# Side-chain replacements in a minibinder against a GGDEF domain-containing protein

The target was a GGDEF domain-containing protein from unclassified Candidatus Tectomicrobia.

Target sequence: MDCEVPAAWVNLIDEESGLYNRLHLVHFLTEAFARARRYGGPLSCVLFRVSWWRGLEEIGAPPAEAVSALGRFLLLGVREGDILGRWSDREFLLVAPSTGREDAGRCRKKILDRLAGEPLKLEGGLSVSIRAGEAGLPEDGERLRYPEDLPLLAHERLAAPR

Starting binder, 86 residues: REEQIKKLKESLEELKENIPEDPEERKEYEKQIKFIEKQIKKFEAGDESAFDLTPEDLRVLFKMYRSDNPPVKKVTEALQAVLNNR

Predicted complex (target, then binder):
Amino acid sequence: MDCEVPAAWVNLIDEESGLYNRLHLVHFLTEAFARARRYGGPLSCVLFRVSWWRGLEEIGAPPAEAVSALGRFLLLGVREGDILGRWSDREFLLVAPSTGREDAGRCRKKILDRLAGEPLKLEGGLSVSIRAGEAGLPEDGERLRYPEDLPLLAHERLAAPR
Amino acid sequence: REEQIKKLKESLEELKENIPEDPEERKEYEKQIKFIEKQIKKFEAGDESAFDLTPEDLRVLFKMYRSDNPPVKKVTEALQAVLNNR
Repeated sequence: MDCEVPAAWVNLIDEESGLYNRLHLVHFLTEAFARARRYGGPLSCVLFRVSWWRGLEEIGAPPAEAVSALGRFLLLGVREGDILGRWSDREFLLVAPSTGREDAGRCRKKILDRLAGEPLKLEGGLSVSIRAGEAGLPEDGERLRYPEDLPLLAHERLAAPR
Repeated sequence: REEQIKKLKESLEELKENIPEDPEERKEYEKQIKFIEKQIKKFEAGDESAFDLTPEDLRVLFKMYRSDNPPVKKVTEALQAVLNNR
């Protein structure tokens, strides 16, 4: 096993969440979109936007431990072959090759239902709520010309938990 | 974090020193320079919205990522290093 880690490898992870960082998501999505266009297979993404609360008061910057706990929680819902990463301070993106928008919606629902049934153990009265939206080929094909159209369309579709 | 922002600024200067002659490439290069300058301003101001990209800025980011131009690749990596050091 090679003990040296390439510099590009060390820039793949968002340290706070433990998930892939945005640049890796951009890479993966770009590659997956090119393959879906070339071979005609389905491809979807799910954008999760989180809000952090202490009681009824939304807070701006949760402790790093809370972000890390959320990252581990979201990873439990991720299937082999899909990737999950941190899209922004409060957004996470799931990219799912070989998965249409309807199937991605079922994945989104499963994750949100689990959060509702087994809330994260967070200290200090901290809680989290999640909105999500999905976009995918082939269902959204007329709106998906470039790989970035997937997260942009998913962002348009952010909704309250169902 | 300050060290990563300094490296990002150095990468931006290298990008500015390597402006291509082809008019179409130059046009794209200038959009990328403006995008990076905007991000640096946000980082220096402590702006929490530094991650919140407009649709236009997101398209520039994806194009920078796809670039085979070494100065563009270098500044893209420097940008990611700043973002990872929150």

All structures and binding effects described here were computed, and none was measured.

## Round 1: Glu48Met+Leu58Val+Phe62Tyr

The binder's loop residue Glu48 only grazed target Asp89. In helix 3, Leu58 lay against target Trp87, Glu148 and Leu152, and Phe62 against target Val26, Leu29, Trp87, Pro147 and Glu148. Predicted engagement of the target by the triple variant waned sharply. No reliable pose emerged, and no single replacement could be blamed.

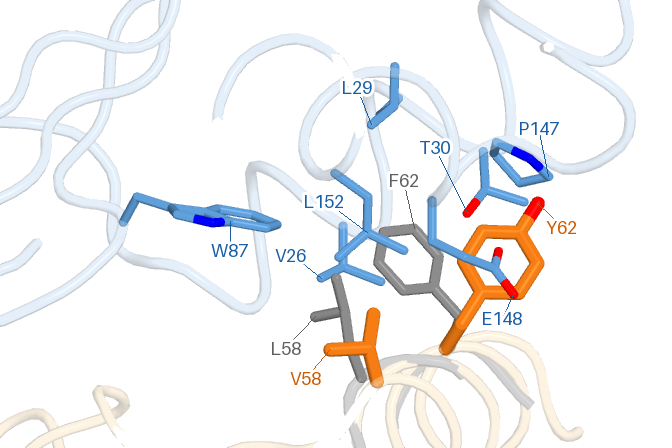
Phe62Tyr and Leu58Val laid onto the earlier pose near target Val26, Trp87 and Leu152, with old side chains gray, new ones orange and target residues blue. Here and below, any dashes link polar atoms that lie close in one sampled model; the text follows the consensus of the predictions, so the two can differ.

## Round 2: Asp52Gly+Phe62Arg+Gln80Ser

Besides Phe62, this round changed the binder's Asp52, a loop residue near the like-charged target Glu91, and Gln80 of helix 4, which touched target Leu23 and hydrogen-bonded to its backbone. Together, the replacements compromised the predicted affinity. The variant could not be placed with confidence. A charged arginine among largely nonpolar neighbors was a plausible cause, though not an isolated one.

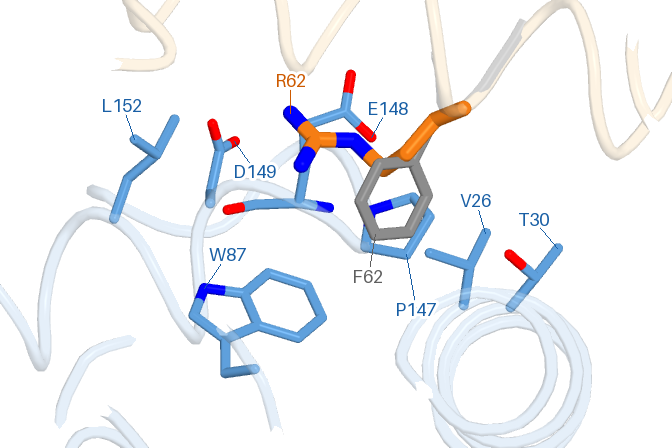
Phe62Arg laid onto the earlier pose among target Val26, Trp87, Pro147 and Glu148.

## Round 3: Asn84Asp

Asn84, in the binder's helix 4, hydrogen-bonded to target Asn21. With aspartate there, the modelled binder bound more tightly, and the variant became the parent sequence. Asp84 hydrogen-bonded to both Asn11 and Asn21 of the target, and the binder's Arg86 came to rest against the target's own Arg86. A carboxylate accepts hydrogen bonds well from amides, which probably outweighed repulsion from nearby target Asp14.

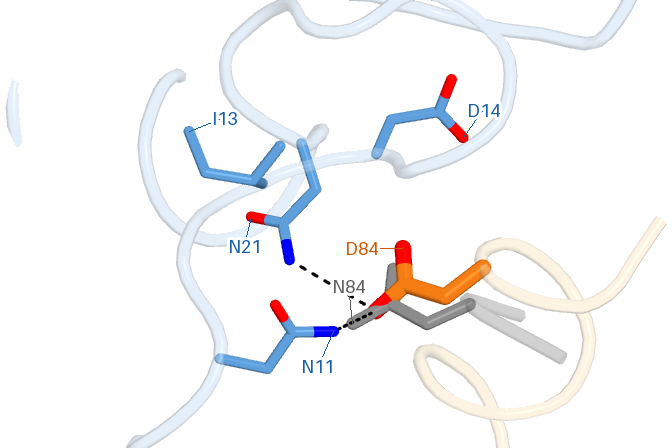
Asn84Asp beside target Asn11, Ile13, Asp14 and Asn21.

## Round 4: Phe62Tyr

Binder Phe62, nestled among target Val26, Leu29, Trp87, Pro147 and Glu148, was now replaced alone. Binding was expected to fall far below that of the parent sequence. No trustworthy pose was found. Tyrosine adds only a hydroxyl, so the pocket may have lacked room or a polar partner for it. This replacement could have sufficed to cause the loss in round 1.

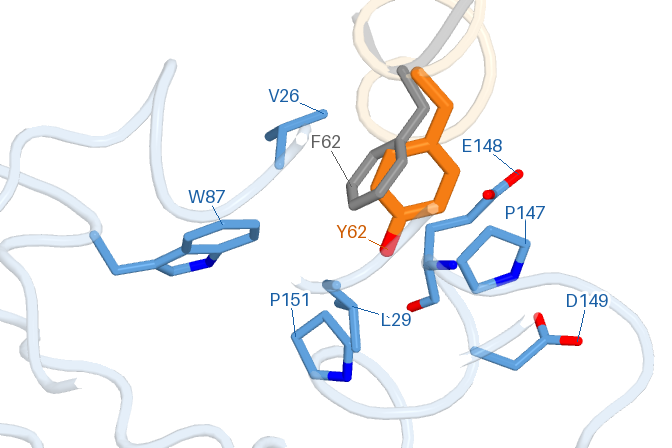
Phe62Tyr laid onto the earlier pose near target Val26, Leu29, Trp87 and Pro147.

## Round 5: Phe62Met

The same pocket-filling binder phenylalanine was exchanged for methionine. Computed engagement of the target waned. Met62 reached target Val26 and Glu148 but not Leu29, Trp87 or Pro147, and the contact between the two Arg86 residues disappeared. Taken with tyrosine and arginine, this suggested that the pocket needed both the shape and the nonpolar character of a phenyl ring.

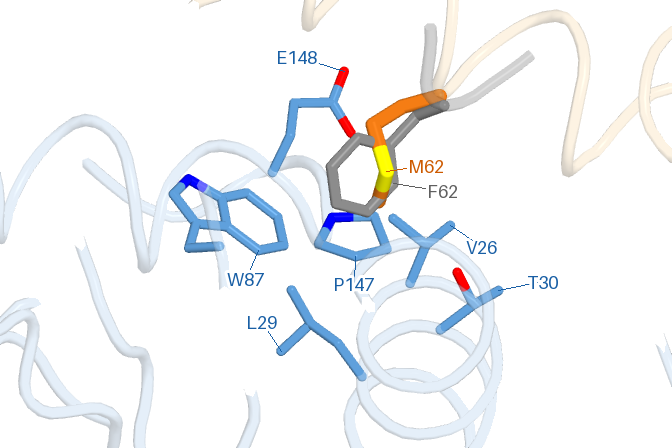
Phe62Met among target Val26, Leu29, Trp87 and Glu148.

## Round 6: Pro55Leu

Pro55, early in the binder's helix 3, rested on target Leu152. Introducing leucine severely compromised the predicted affinity, and the model gave no dependable pose. Proline is compact and suits the first turn of a helix, so leucine may have crowded the target or loosened the local backbone.

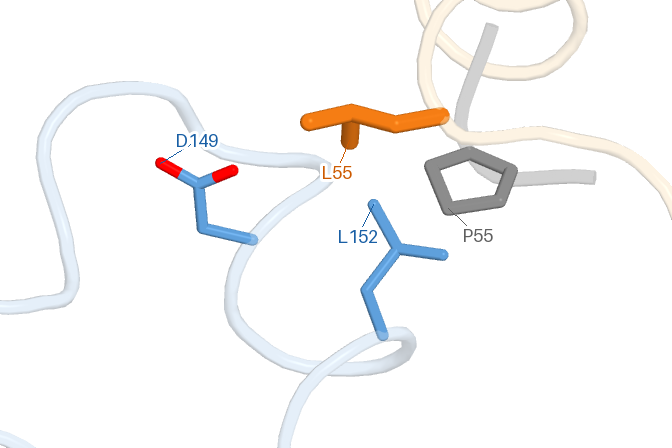
Pro55Leu laid onto the earlier pose beside target Asp149 and Leu152.

## Round 7: Phe51Leu

The binder's loop residue Phe51 lay against target Ser88 and Asp89. Carrying leucine instead, the binder was predicted to bind more loosely. Leu51 kept both contacts and made a backbone hydrogen bond to target Arg22, while binder Tyr65 gained packing and a hydrogen bond with target His27. These contacts did not explain the loss.

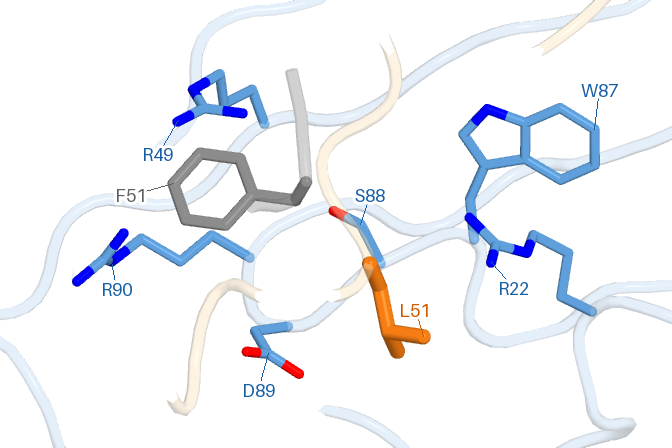
Phe51Leu near target Arg22, Ser88 and Asp89.

## Round 8: Asp52Trp

In the parent sequence, binder Asp52 formed a salt bridge with target Arg49 while sitting close to target Glu91. With tryptophan, binding was expected to decrease steeply. The complex could not be modelled confidently. Losing the salt bridge, or forcing a bulky ring into charged surroundings, may have cost more than was saved by removing the repulsion.

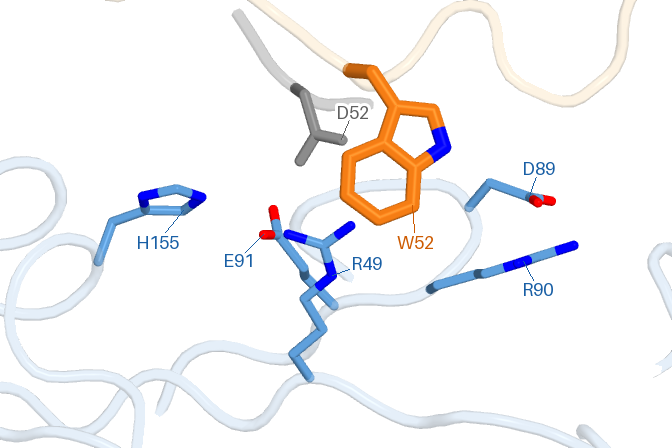
Asp52Trp near target Arg49, Asp89 and Glu91.

## Round 9: Arg59His

Arg59, in the binder's helix 3, formed salt bridges with target Glu148 and Asp149 and leaned on Glu148 and Leu152. Predicted engagement by the histidine variant dropped drastically, leaving no credible pose. Histidine is shorter and mostly neutral, so it probably could not serve this acidic patch.

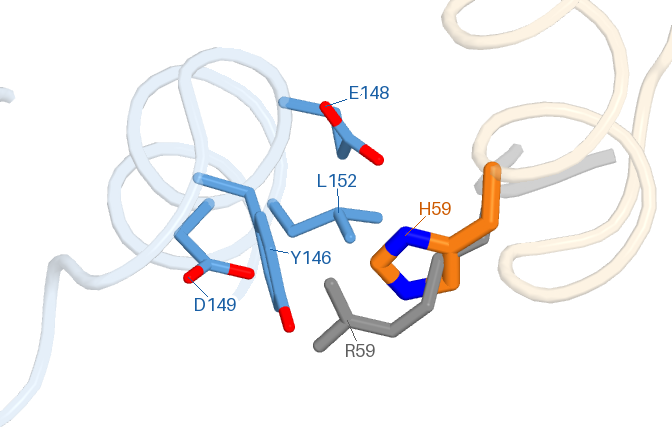
Arg59His near target Tyr146, Glu148, Asp149 and Leu152.

## Round 10: Phe51Met

Binder Phe51, still against target Ser88 and Asp89, was this time changed to methionine. The replacement improved the computed affinity and was carried forward. Met51 touched the same residues, so the contacts offered no explanation. Its flexible, unbranched chain may have followed this surface better than either the phenyl ring or branched leucine.

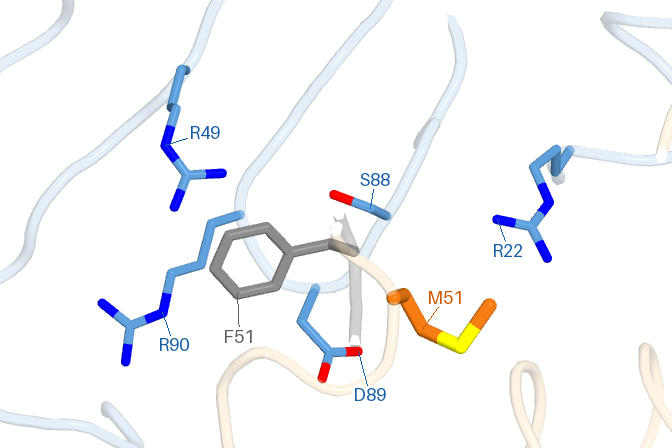
Phe51Met near target Arg22, Ser88 and Asp89.

## Round 11: Leu61Tyr

Leu61, in the binder's helix 3, sat against target Arg22. With tyrosine in its place, the modelled binder held the target more loosely. Tyr61 touched target Val26 instead. Binder Met51, Arg59 and Tyr65 gained contacts, but Gln80 lost its hydrogen bond to the backbone of target Leu23, and binder Arg86 lost a salt bridge with target Asp14. The larger ring may have shifted helix 4 on the target.

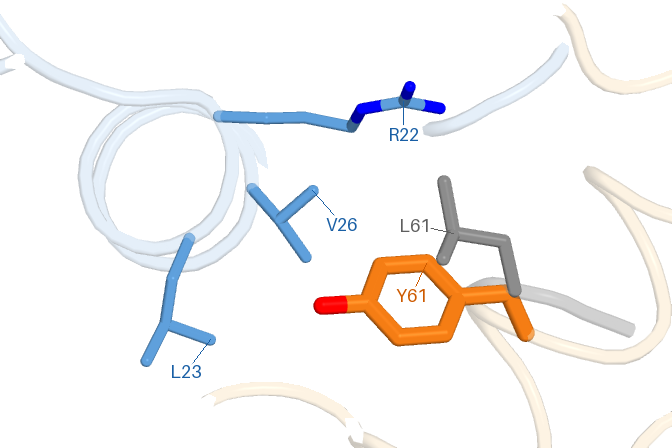
Leu61Tyr beside target Arg22, Leu23 and Val26.

## Round 12: Lys7Tyr

Lys7, in the binder's helix 1, had no lasting contact with the target. Binding of the tyrosine variant was expected to be much weaker than that of the parent sequence. Tyr7 reached target Trp9, and binder Met51 and Tyr65 gained hydrogen bonds. However, binder Asp52 moved away from target Arg49 and Glu91, and Leu61 left target Arg22. These mixed changes did not account for so large a loss.

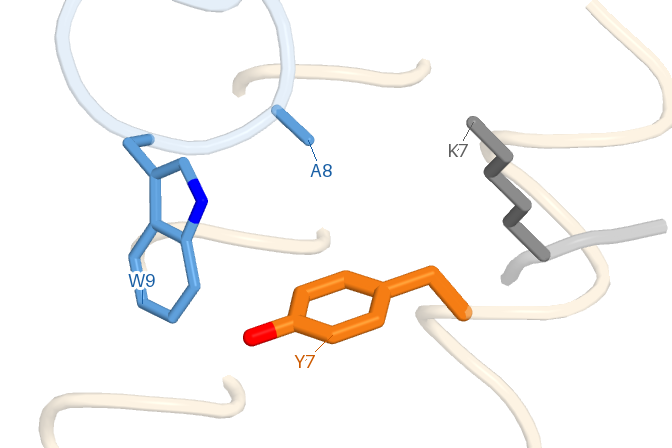
Lys7Tyr near target Ala8 and Trp9.

## Round 13: Lys7Tyr+Thr76Tyr+Glu77Tyr

Like Lys7, the binder's Thr76 and Glu77 in helix 4 made no persistent target contact. With all three changed to tyrosine, predicted engagement intensified, and this variant became the parent sequence.

Tyr7 lay against target Val5 and Trp9 and hydrogen-bonded to the backbone of target Glu4. Tyr76 touched target Leu23, Tyr77 touched target Val5 and Leu23, and binder Glu3 and Gln4 also met Trp9. The rings probably covered this nonpolar surface jointly, as Tyr7 had been unfavorable alone, but their shares could not be separated. Asp52 and Leu61 lost the same contacts as in round 12, so those losses were unlikely to explain that earlier result.

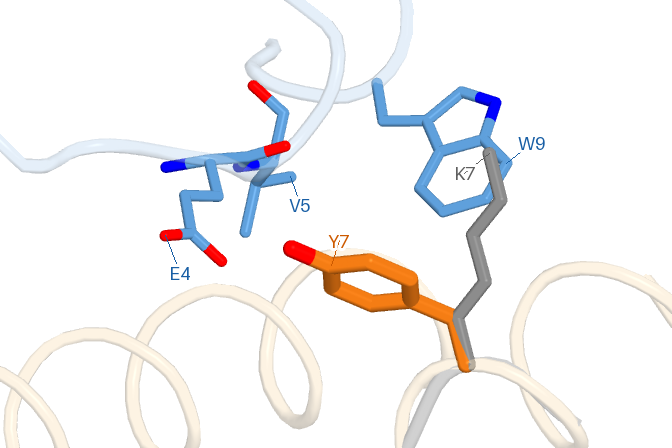
Lys7Tyr near target Glu4, Val5 and Trp9, with the old binder laid onto the new pose.

## Round 14: Leu83Gln

Leu83, in the binder's helix 4, only brushed target Arg22. Glutamine gave a better predicted affinity and was retained. Gln83 hydrogen-bonded to Arg22, although binder Tyr76 no longer rested on target Leu23, nor Asp84 on target Asn21. An amide can accept a hydrogen bond from arginine, as a leucine side chain cannot, which likely explained the gain.

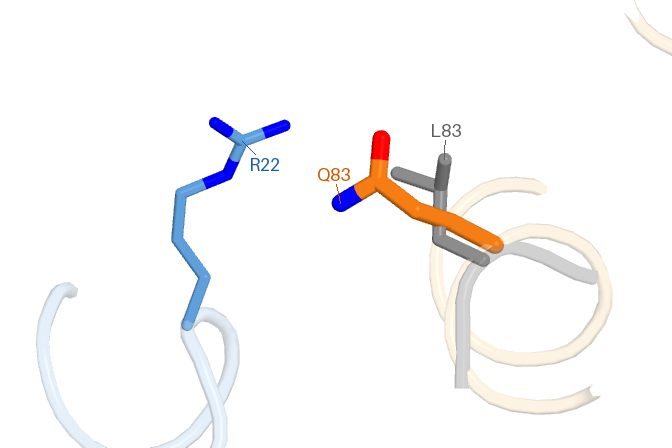
Leu83Gln beside target Arg22.

## Round 15: Gln4Met

Gln4, in the binder's helix 1, lay against target Trp9. With methionine, the binder was predicted to bind about as before, and the parent sequence was kept. Met4 also touched Trp9, and binder Asp84 regained its packing against target Asn21. Side chains of similar length apparently covered the indole about equally well, whether polar or not.

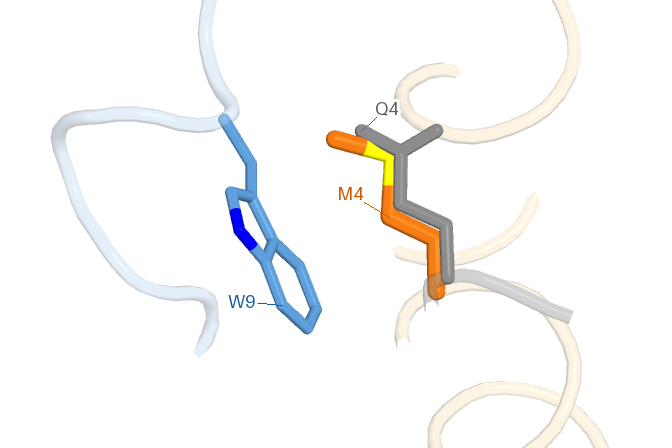
Gln4Met beside target Trp9.

## The resulting design

The best design came from round 14 and carried Lys7Tyr+Phe51Met+Thr76Tyr+Glu77Tyr+Leu83Gln+Asn84Asp. It was predicted to bind far better than the starting binder, with a confidently modelled interface.

Final sequence: REEQIKYLKESLEELKENIPEDPEERKEYEKQIKFIEKQIKKFEAGDESAMDLTPEDLRVLFKMYRSDNPPVKKVYYALQAVQDNR

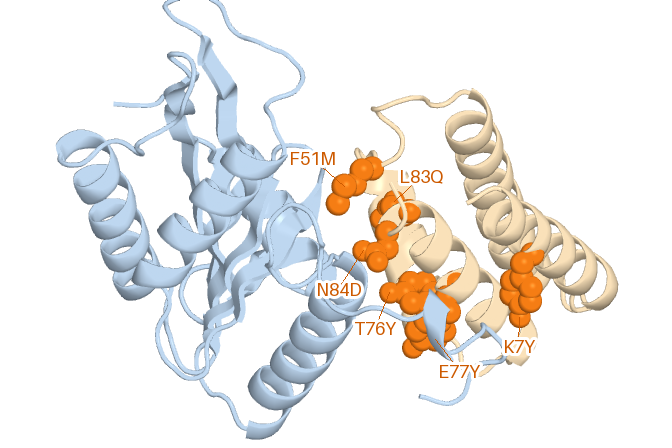
The final complex, with the target pale blue, the binder pale orange and side chains that differ from the start as orange spheres.

## What the predictions favored for this target

The binder's helix 3 carried the core of the interface. The predictions favored phenylalanine at 62 for the pocket around target Val26, Leu29 and Trp87, proline at 55 against target Leu152, and a long, positive arginine at 59 beside target Asp149. Binder Leu58 added nonpolar packing, Tyr65 hydrogen-bonded to target His27, and Arg66 paired with target Glu148, though none of these was tested alone.

Around that core, they favored flexible methionine at binder position 51 and hydrogen-bond acceptors in helix 4: glutamine at 83 for target Arg22, and aspartate at 84 for target Asn11 and Asn21. Tyrosines at binder positions 7, 76 and 77 were favored as a set, with Tyr7 and Tyr77 covering target Val5, Trp9 and Leu23 in the final model. Binder position 4 accepted glutamine or methionine.

The predictions argued against tyrosine or methionine at 62, histidine at 59, leucine at 51 or 55, bulky rings at 52 or 61, and tyrosine at 7 on its own.